Biochemist: An arginine near the target's N-terminus sits between acidic side chains of our minibinder. The target is cysteine dioxygenase from Intrasporangiaceae: MTLARPASAIPGVSSFTPVQLLRVARLFAADPELPDLLPARVEDPSGRRWHQLAETPHLQLWLIEWPPGAGTGFHDHGGSRGAITVVRGSLTERQVVHGDLHARVLTEGEGRAFGANHLHDVRNDSEEAALSVHAYSPRLDQMTHYDVVDGALVLSGVEQRGEGW

The starting binder is: MKVILSIPASYFGIDFRENPARDYRYLSKIVSVALEGKPSYEIEFTSENRALITLNGISLEDVFDFIDNLGITDKQFEEWLVPQ

Predicted structure:
């Protein structure tokens, strides 16, 4: 027997919202066995280690460890919505807003949900390793990277899924 | 109503045979958020490397909200729905 979609339920309208992504990330961040999943070594130029916690077309979850000084540089998420939750240590999120650099520090237990057009830089400005959970919906297919030149974002590269993540 | 979905491990990008206790906790977190905490659910891993997700006391509208949250298409839903 096939259950029919009711007229009130429009197909393909949404996957996880930013609020739901933050909730999932926080539930994972509370799991005490997460640190045991990190590989002994990775070839990320920033020195980060990571482990994929789950992936569907509409949900991608990562665990990332950040050694001191590690960062992403400014990037977007290719149209995916996202959330980040800090498990241990601290991370500094930066955004360019009206030509000005804005920064905030996220510490243990804190997180941010963000929409499809979010563009930011994330880095560990502390002297201790940080650990975070990242959630995206739909799954990441592409990230565009930017340099900041005189308060403006200038495209510096494009990463596509399958090129190391 | 009661709905049972048999979803292959490959849909979640994992192999349930490796660490089923951990994968149960992870899938429970995802499912609970996708259901927004409303109906009761059960998760069982099968010998064919599938997640058997049972939703008890769920409305038809909530079933489709659930599959939309997970990114399951209507075609996949039809394929993965376990007949009552």
């Amino acid at each position: 027997m096939t259950l029919a979609r009711p007229a009130s339920a429009i197909p393909g309208v949404s996957s996880f919202t930013p609020v739901q992504l933050l909730r999932v990330a926080r539930l994972f961040a509370a799991d005490p066995e997460l640190p045991d999943l990190l590989p002994a070594r990775v070839e990320d130029p920033s020195g980060r280690r990571w482990h994929q916690l789950a992936e569907t077309p509409h949900l991608q979850l990562w665990l990332i460890e950040w050694p001191p000084g590690a960062g992403t540089g400014f990037h977007d998420h290719g149209g995916s919505r996202g959330a980040i939750t800090v498990v241990r240590g601290s991370l500094t999120e930066r955004q360019v807003v009206h030509g000005d650099l804005h920064a905030r520090v996220l510490t243990e237990g804190e997180g941010r949900a963000f929409g499809a057009n979010h563009l930011h830089d994330v880095r560990n400005d502390s002297e201790e390793a940080a650990l975070s959970v990242h959630a995206y919906s739909p799954r990441l297919d592409q990230m565009t990277h930017y340099d900041v030149v005189d308060g403006a974002l200038v495209l510096s590269g494009v990463e596509q899924r399958g090129e190391g993540w | 109503m009661k709905v049972i979905l048999s979803i292959p491990a490959s849909y979640f990008g994992i192999d349930f045979r490796e660490n089923p206790a951990r994968d149960y906790r992870y899938l429970s977190k995802i499912v609970s958020v996708a259901l927004e905490g409303k109906p009761s659910y059960e998760i069982e891993f099968t010998s064919e490397n599938r997640a058997l997700i049972t939703l008890n006391g769920i409305s038809l509208e909530d079933v489709f909200d659930f599959i939309d949250n997970l990114g399951i298409t209507d075609k996949q839903f039809e394929e993965w729905l376990v007949p009552q």

Structural biologist: Every structure and outcome here is computed, and none is measured. Each variant is compared with the template, the best design so far, and substitutions are always in the binder.

Biochemist: What does L70->S do in the second helix?

Structural biologist: It ranks lower. The backbone hydrogen bond to target T56 disappears, and serine only grazes target F16 and H58. Leucine's bulk may hold this stretch in place.

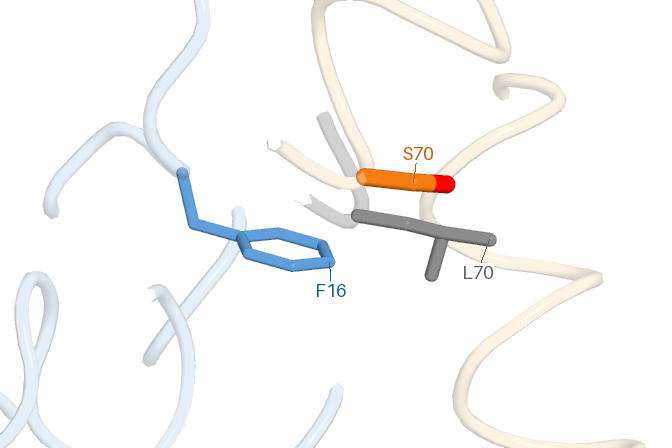
L70->S beside target F16, with the old side chain gray, the new one orange and the target blue. In every panel, a dashed line is a polar contact in that particular model; the text counts only contacts that most of the models share.

Biochemist: And R22->P/F64->I/N69->S?

Structural biologist: That variant ranks far lower. Proline, in the first helix, loses target L37. In the second, isoleucine trades target A4, R5 and P6 for L3, while serine meets target F16 and makes a backbone hydrogen bond to S15. This variant alone cannot apportion the blame.

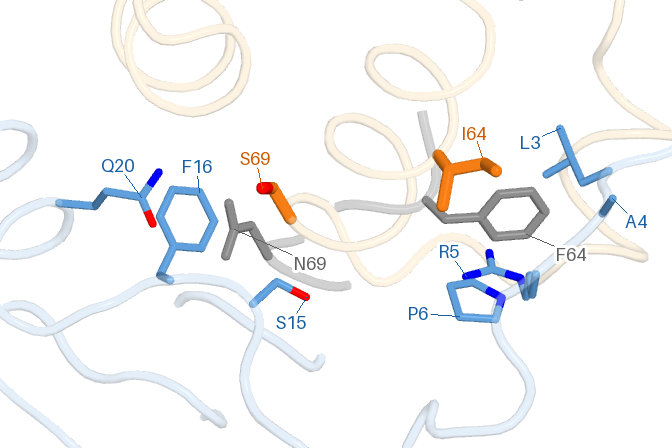
F64->I/N69->S with target L3 to P6, S15, F16 and Q20.

Biochemist: What about F12->Y, in the loop before the first helix?

Structural biologist: The ranking hardly moves, so F12 stays. Either ring rests on target T56, although the backbone hydrogen bond with target E55 is absent with tyrosine.

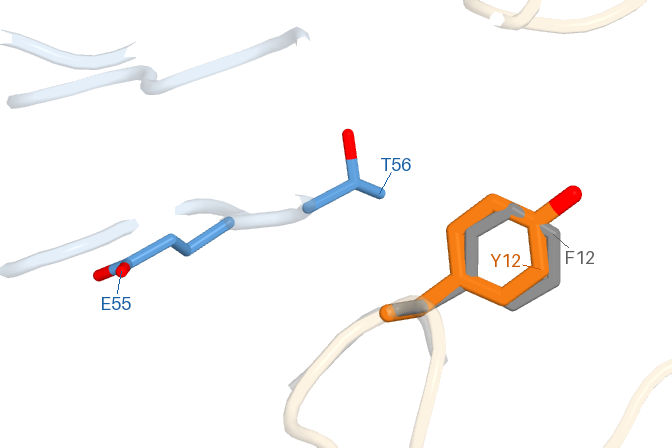
F12->Y with target E55 and T56.

Biochemist: How does R22->G fare?

Structural biologist: It is expected to hurt badly. Arginine lies against target L37, and glycine, like proline, loses that contact. Both replacements can also destabilize a helix, which may contribute.

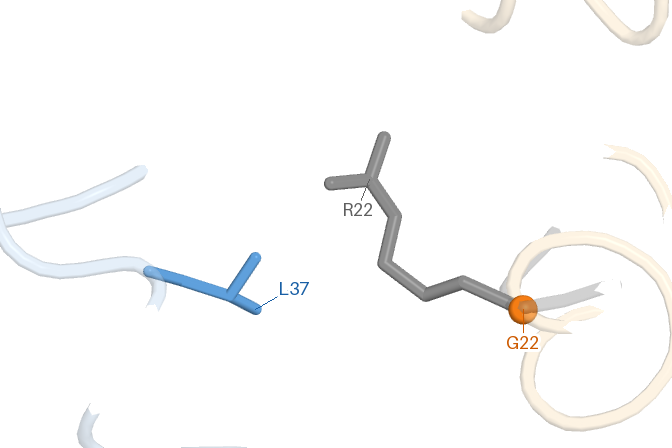
R22->G beside target L37.

Biochemist: And Y26->F, a turn along that helix?

Structural biologist: It ranks higher and becomes the template. The ring keeps target F28, L34 and L53 and adds L37. This hydrophobic patch probably suits a ring with no hydroxyl to bury.

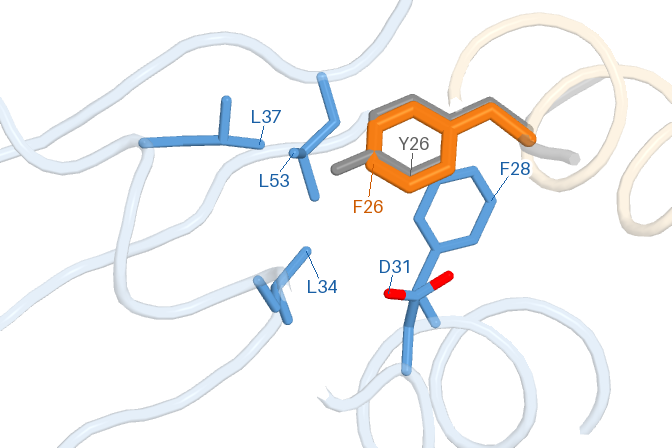
Y26->F among target F28, D31, L34, L37 and L53.

Biochemist: What happens with L70->K?

Structural biologist: It ranks far lower. Leucine in this template touches target F16 and makes the backbone hydrogen bond to T56. Lysine loses both, and binder Y11 leaves target P57. As with serine, a polar side chain seems unsuited here.

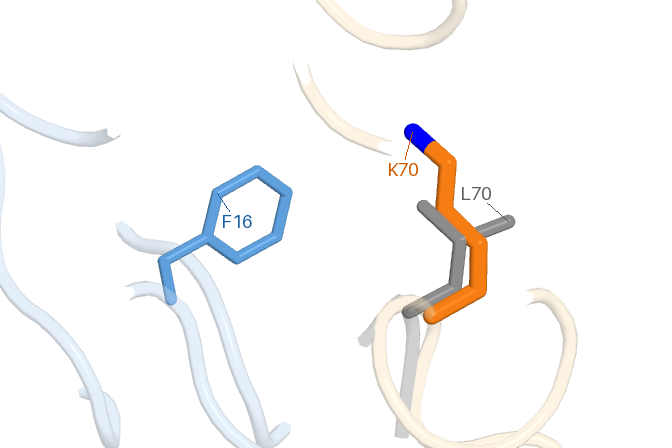
L70->K beside target F16.

Biochemist: And Y11->F/N69->T/E78->Q?

Structural biologist: Together they are expected to help, and all enter the template. Binder F11 keeps the loop against target T56 and P57. Threonine retains target F16 and adds a backbone hydrogen bond to H58. In the third helix, where glutamate has no lasting contact, glutamine meets target T2 and hydrogen-bonds to the L3 backbone. No single substitution can take the credit.

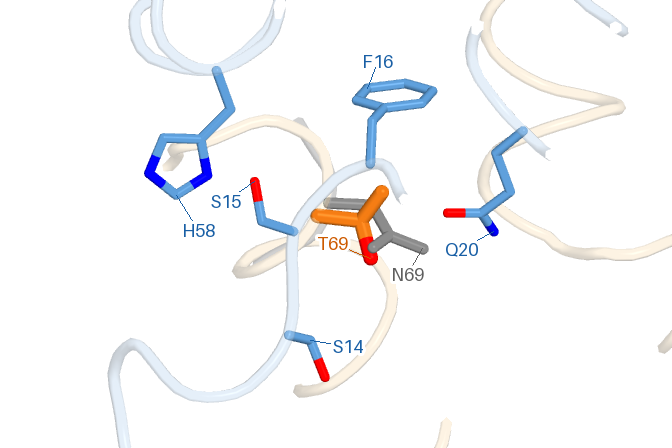
N69->T with target S14, S15, F16, Q20 and H58.

Biochemist: What does F64->Y do?

Structural biologist: It ranks about level and is not kept. The ring still covers target A4, R5 and P6, and tyrosine adds hydrogen bonds to the target backbone at L3 and R5. These may only repay the cost of taking its hydroxyl out of water.

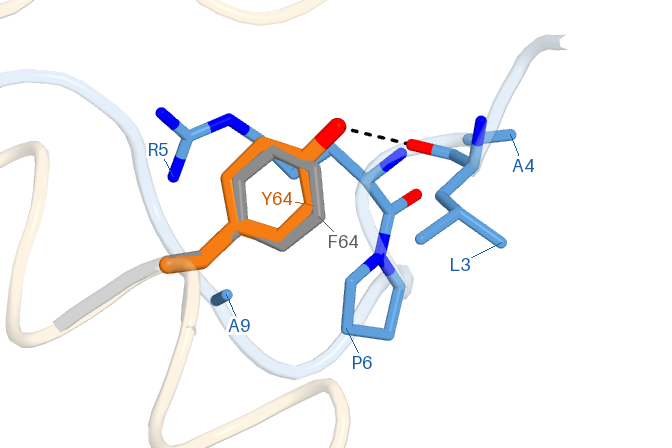
F64->Y against target L3 to P6 and A9.

Biochemist: And D68->E, also in the second helix?

Structural biologist: Little change is expected, so D68 remains. Both acids form a salt bridge with target R5. The longer glutamate also reaches target P11 and G12, without evident benefit.

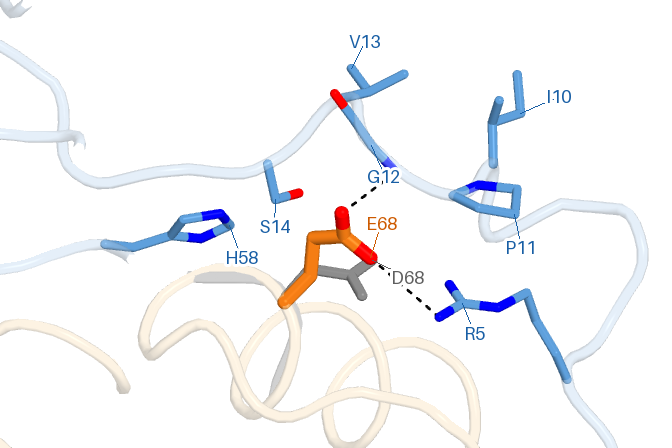
D68->E with target R5, I10 to S14, and H58.

Biochemist: What about D74->A, in the third helix?

Structural biologist: It ranks about the same, and the template stands. Alanine gives up a salt bridge to target R5, and binder Q78 loses its hydrogen bond to target L3. The bridge seems dispensable, perhaps because binder D68 still pairs with that arginine.

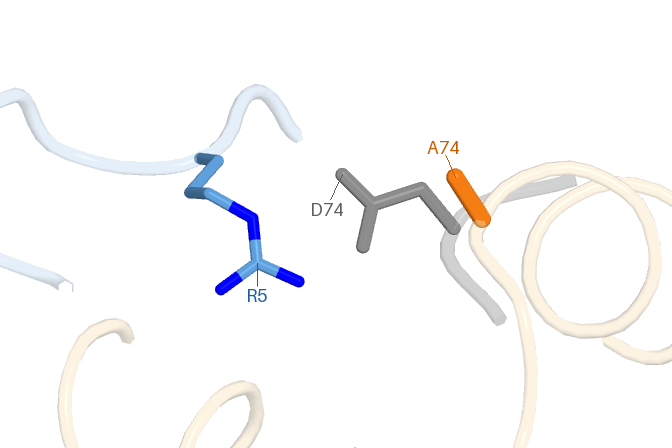
D74->A beside target R5.

Biochemist: How does F11->D compare?

Structural biologist: It is expected to hurt. The ring lies over target T56 and P57, whereas aspartate only brushes E55 and T56, and binder F12 loses its packing there too. A small charged group probably cannot replace that broad nonpolar face.

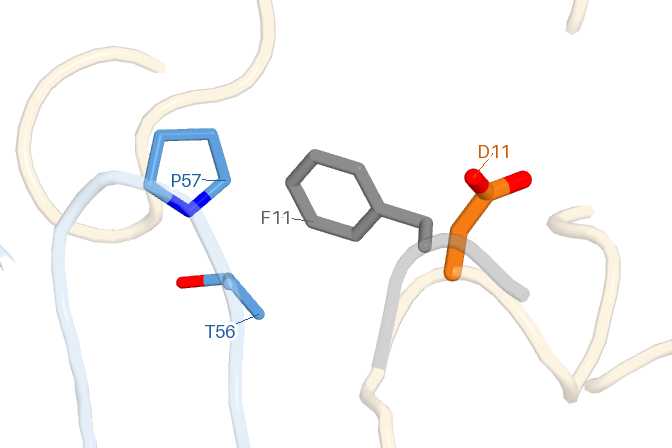
F11->D with target T56 and P57.

Biochemist: And F64->Y/D68->E/D74->E together?

Structural biologist: They leave the ranking essentially unchanged, and none is kept. Tyrosine again hydrogen-bonds to the target backbone, and binder E68 holds target R5 while reaching P11 and G12. Binder E74 loses the salt bridge that aspartate makes.

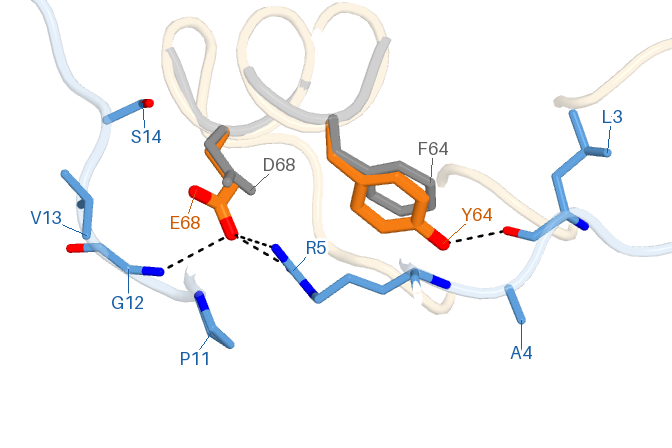
F64->Y/D68->E with target L3 to R5 and P11 to S14.

Biochemist: What of L60->N, in the second helix?

Structural biologist: It comes out roughly even, so L60 stays. Asparagine keeps target L3 and exchanges contact with P6 for a hydrogen bond to the A4 backbone, while binder Q78 lets go of target T2 and L3. Gains and losses may cancel.

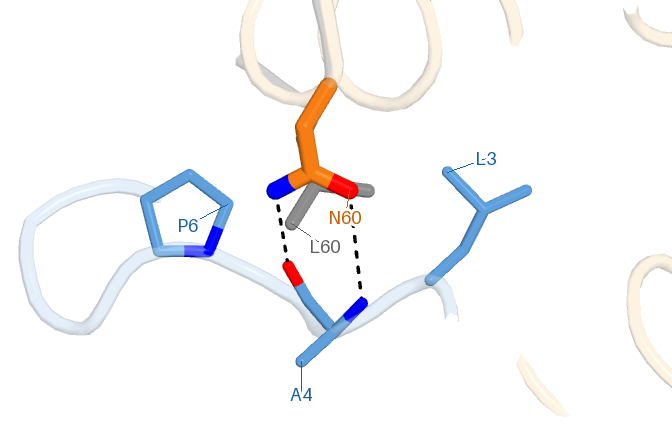
L60->N with target L3, A4 and P6.

Biochemist: And A34->R/E61->K/D74->F?

Structural biologist: That combination ranks far lower. In the first helix, alanine's contact with target F16 vanishes, as does the hydrogen bond from nearby binder E36 to target Q20. Lysine loses glutamate's glancing contact with target P6 and S8, and phenylalanine leans on target R5 without a salt bridge. Arginine may be too large at 34, but its effect is not isolated.

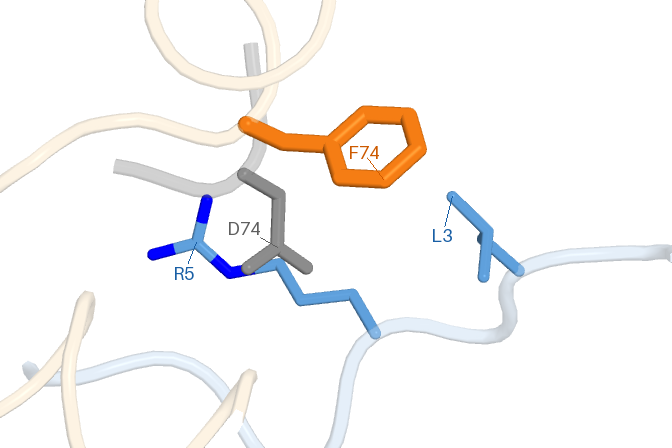
D74->F with target L3 and R5.

Biochemist: What does I14->M do in the loop before the first helix?

Structural biologist: It ranks higher and is carried forward. Both side chains only skim target L53 and A54, so their own contacts do not explain it. Binder G13 gains a backbone hydrogen bond with target E55, and binder F26 reaches target D31, so the loop may settle differently.

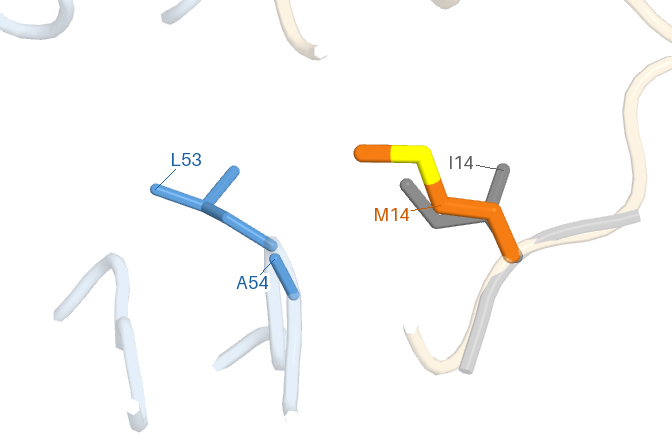
I14->M near target L53 and A54.

Biochemist: And F26->V?

Structural biologist: Valine ranks lower. It keeps target F28 and L53 but loses D31, L34 and L37, and binder I30 and V33 shed contacts too. It is probably too short to span the patch.

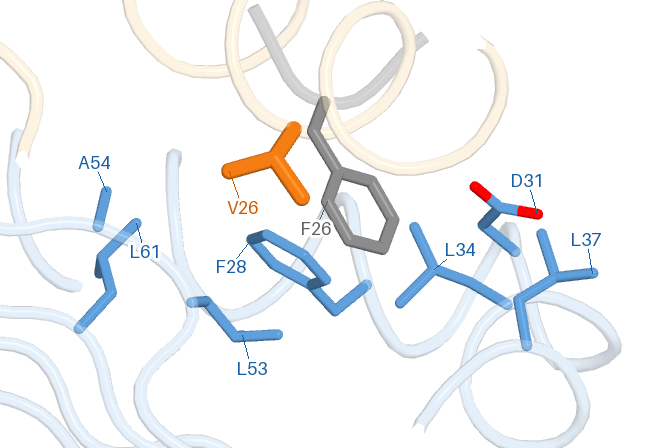
F26->V among target F28, D31, L34, L37, L53, A54 and L61.

Biochemist: How does F64->Y fare with binder M14 present?

Structural biologist: Again it is expected to make little difference, and F64 stays. Tyrosine hydrogen-bonds to the target backbone at L3 and R5 and also touches A9, yet the shared ring seems sufficient.

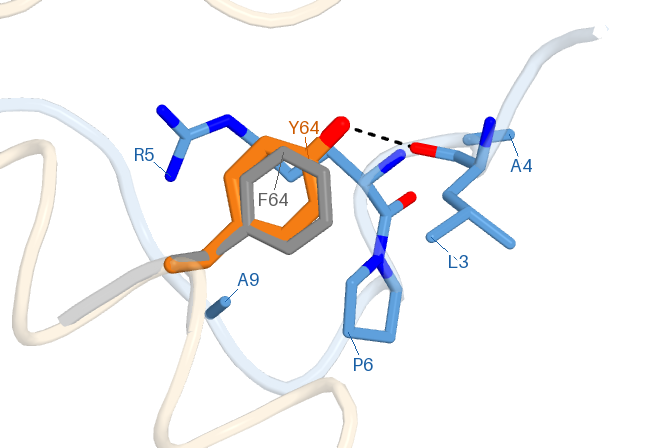
F64->Y with target L3 to P6 and A9.

Biochemist: Which design is best overall?

Structural biologist: The one carrying Y11->F/I14->M/Y26->F/N69->T/E78->Q, which ranks far higher than the start and has a confidently predicted interface: MKVILSIPASFFGMDFRENPARDYRFLSKIVSVALEGKPSYEIEFTSENRALITLNGISLEDVFDFIDTLGITDKQFQEWLVPQ

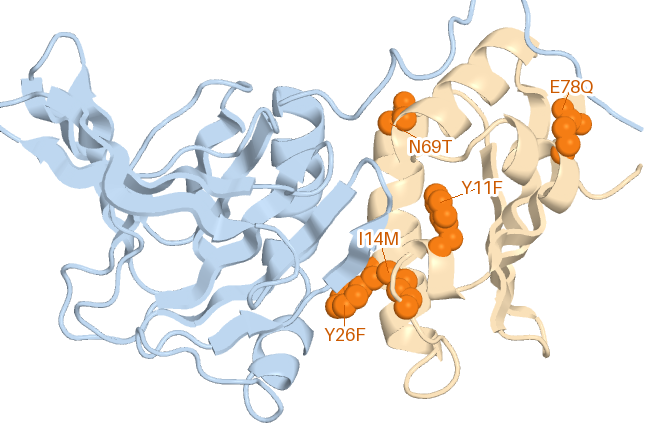
The final complex, with the target pale blue, the binder pale orange and side chains that differ from the start as orange spheres.

Biochemist: So what does this target want from a binder?

Structural biologist: The predictions favor nonpolar surfaces of the right size. On the binder, that means phenylalanine at 26 for target F28, L34, L37 and L53, arginine's long chain at 22 against target L37, leucine at 70 by target F16, and aromatic rings at 11 and 12 around target T56. They also favor methionine at 14, and F11, T69 and Q78 as a set.

Along the target's N-terminal loop they allow more freedom: phenylalanine or tyrosine at binder position 64, leucine or asparagine at 60, and either acid at 68 facing target R5. Extra hydrogen bonds from those positions bring no clear predicted gain, and the acid at 74 looks optional.

They disfavor glycine at 22, valine at 26, aspartate at 11, and serine or lysine at 70. Proline at 22 and arginine at 34 are suspect too, though each appears only alongside other substitutions.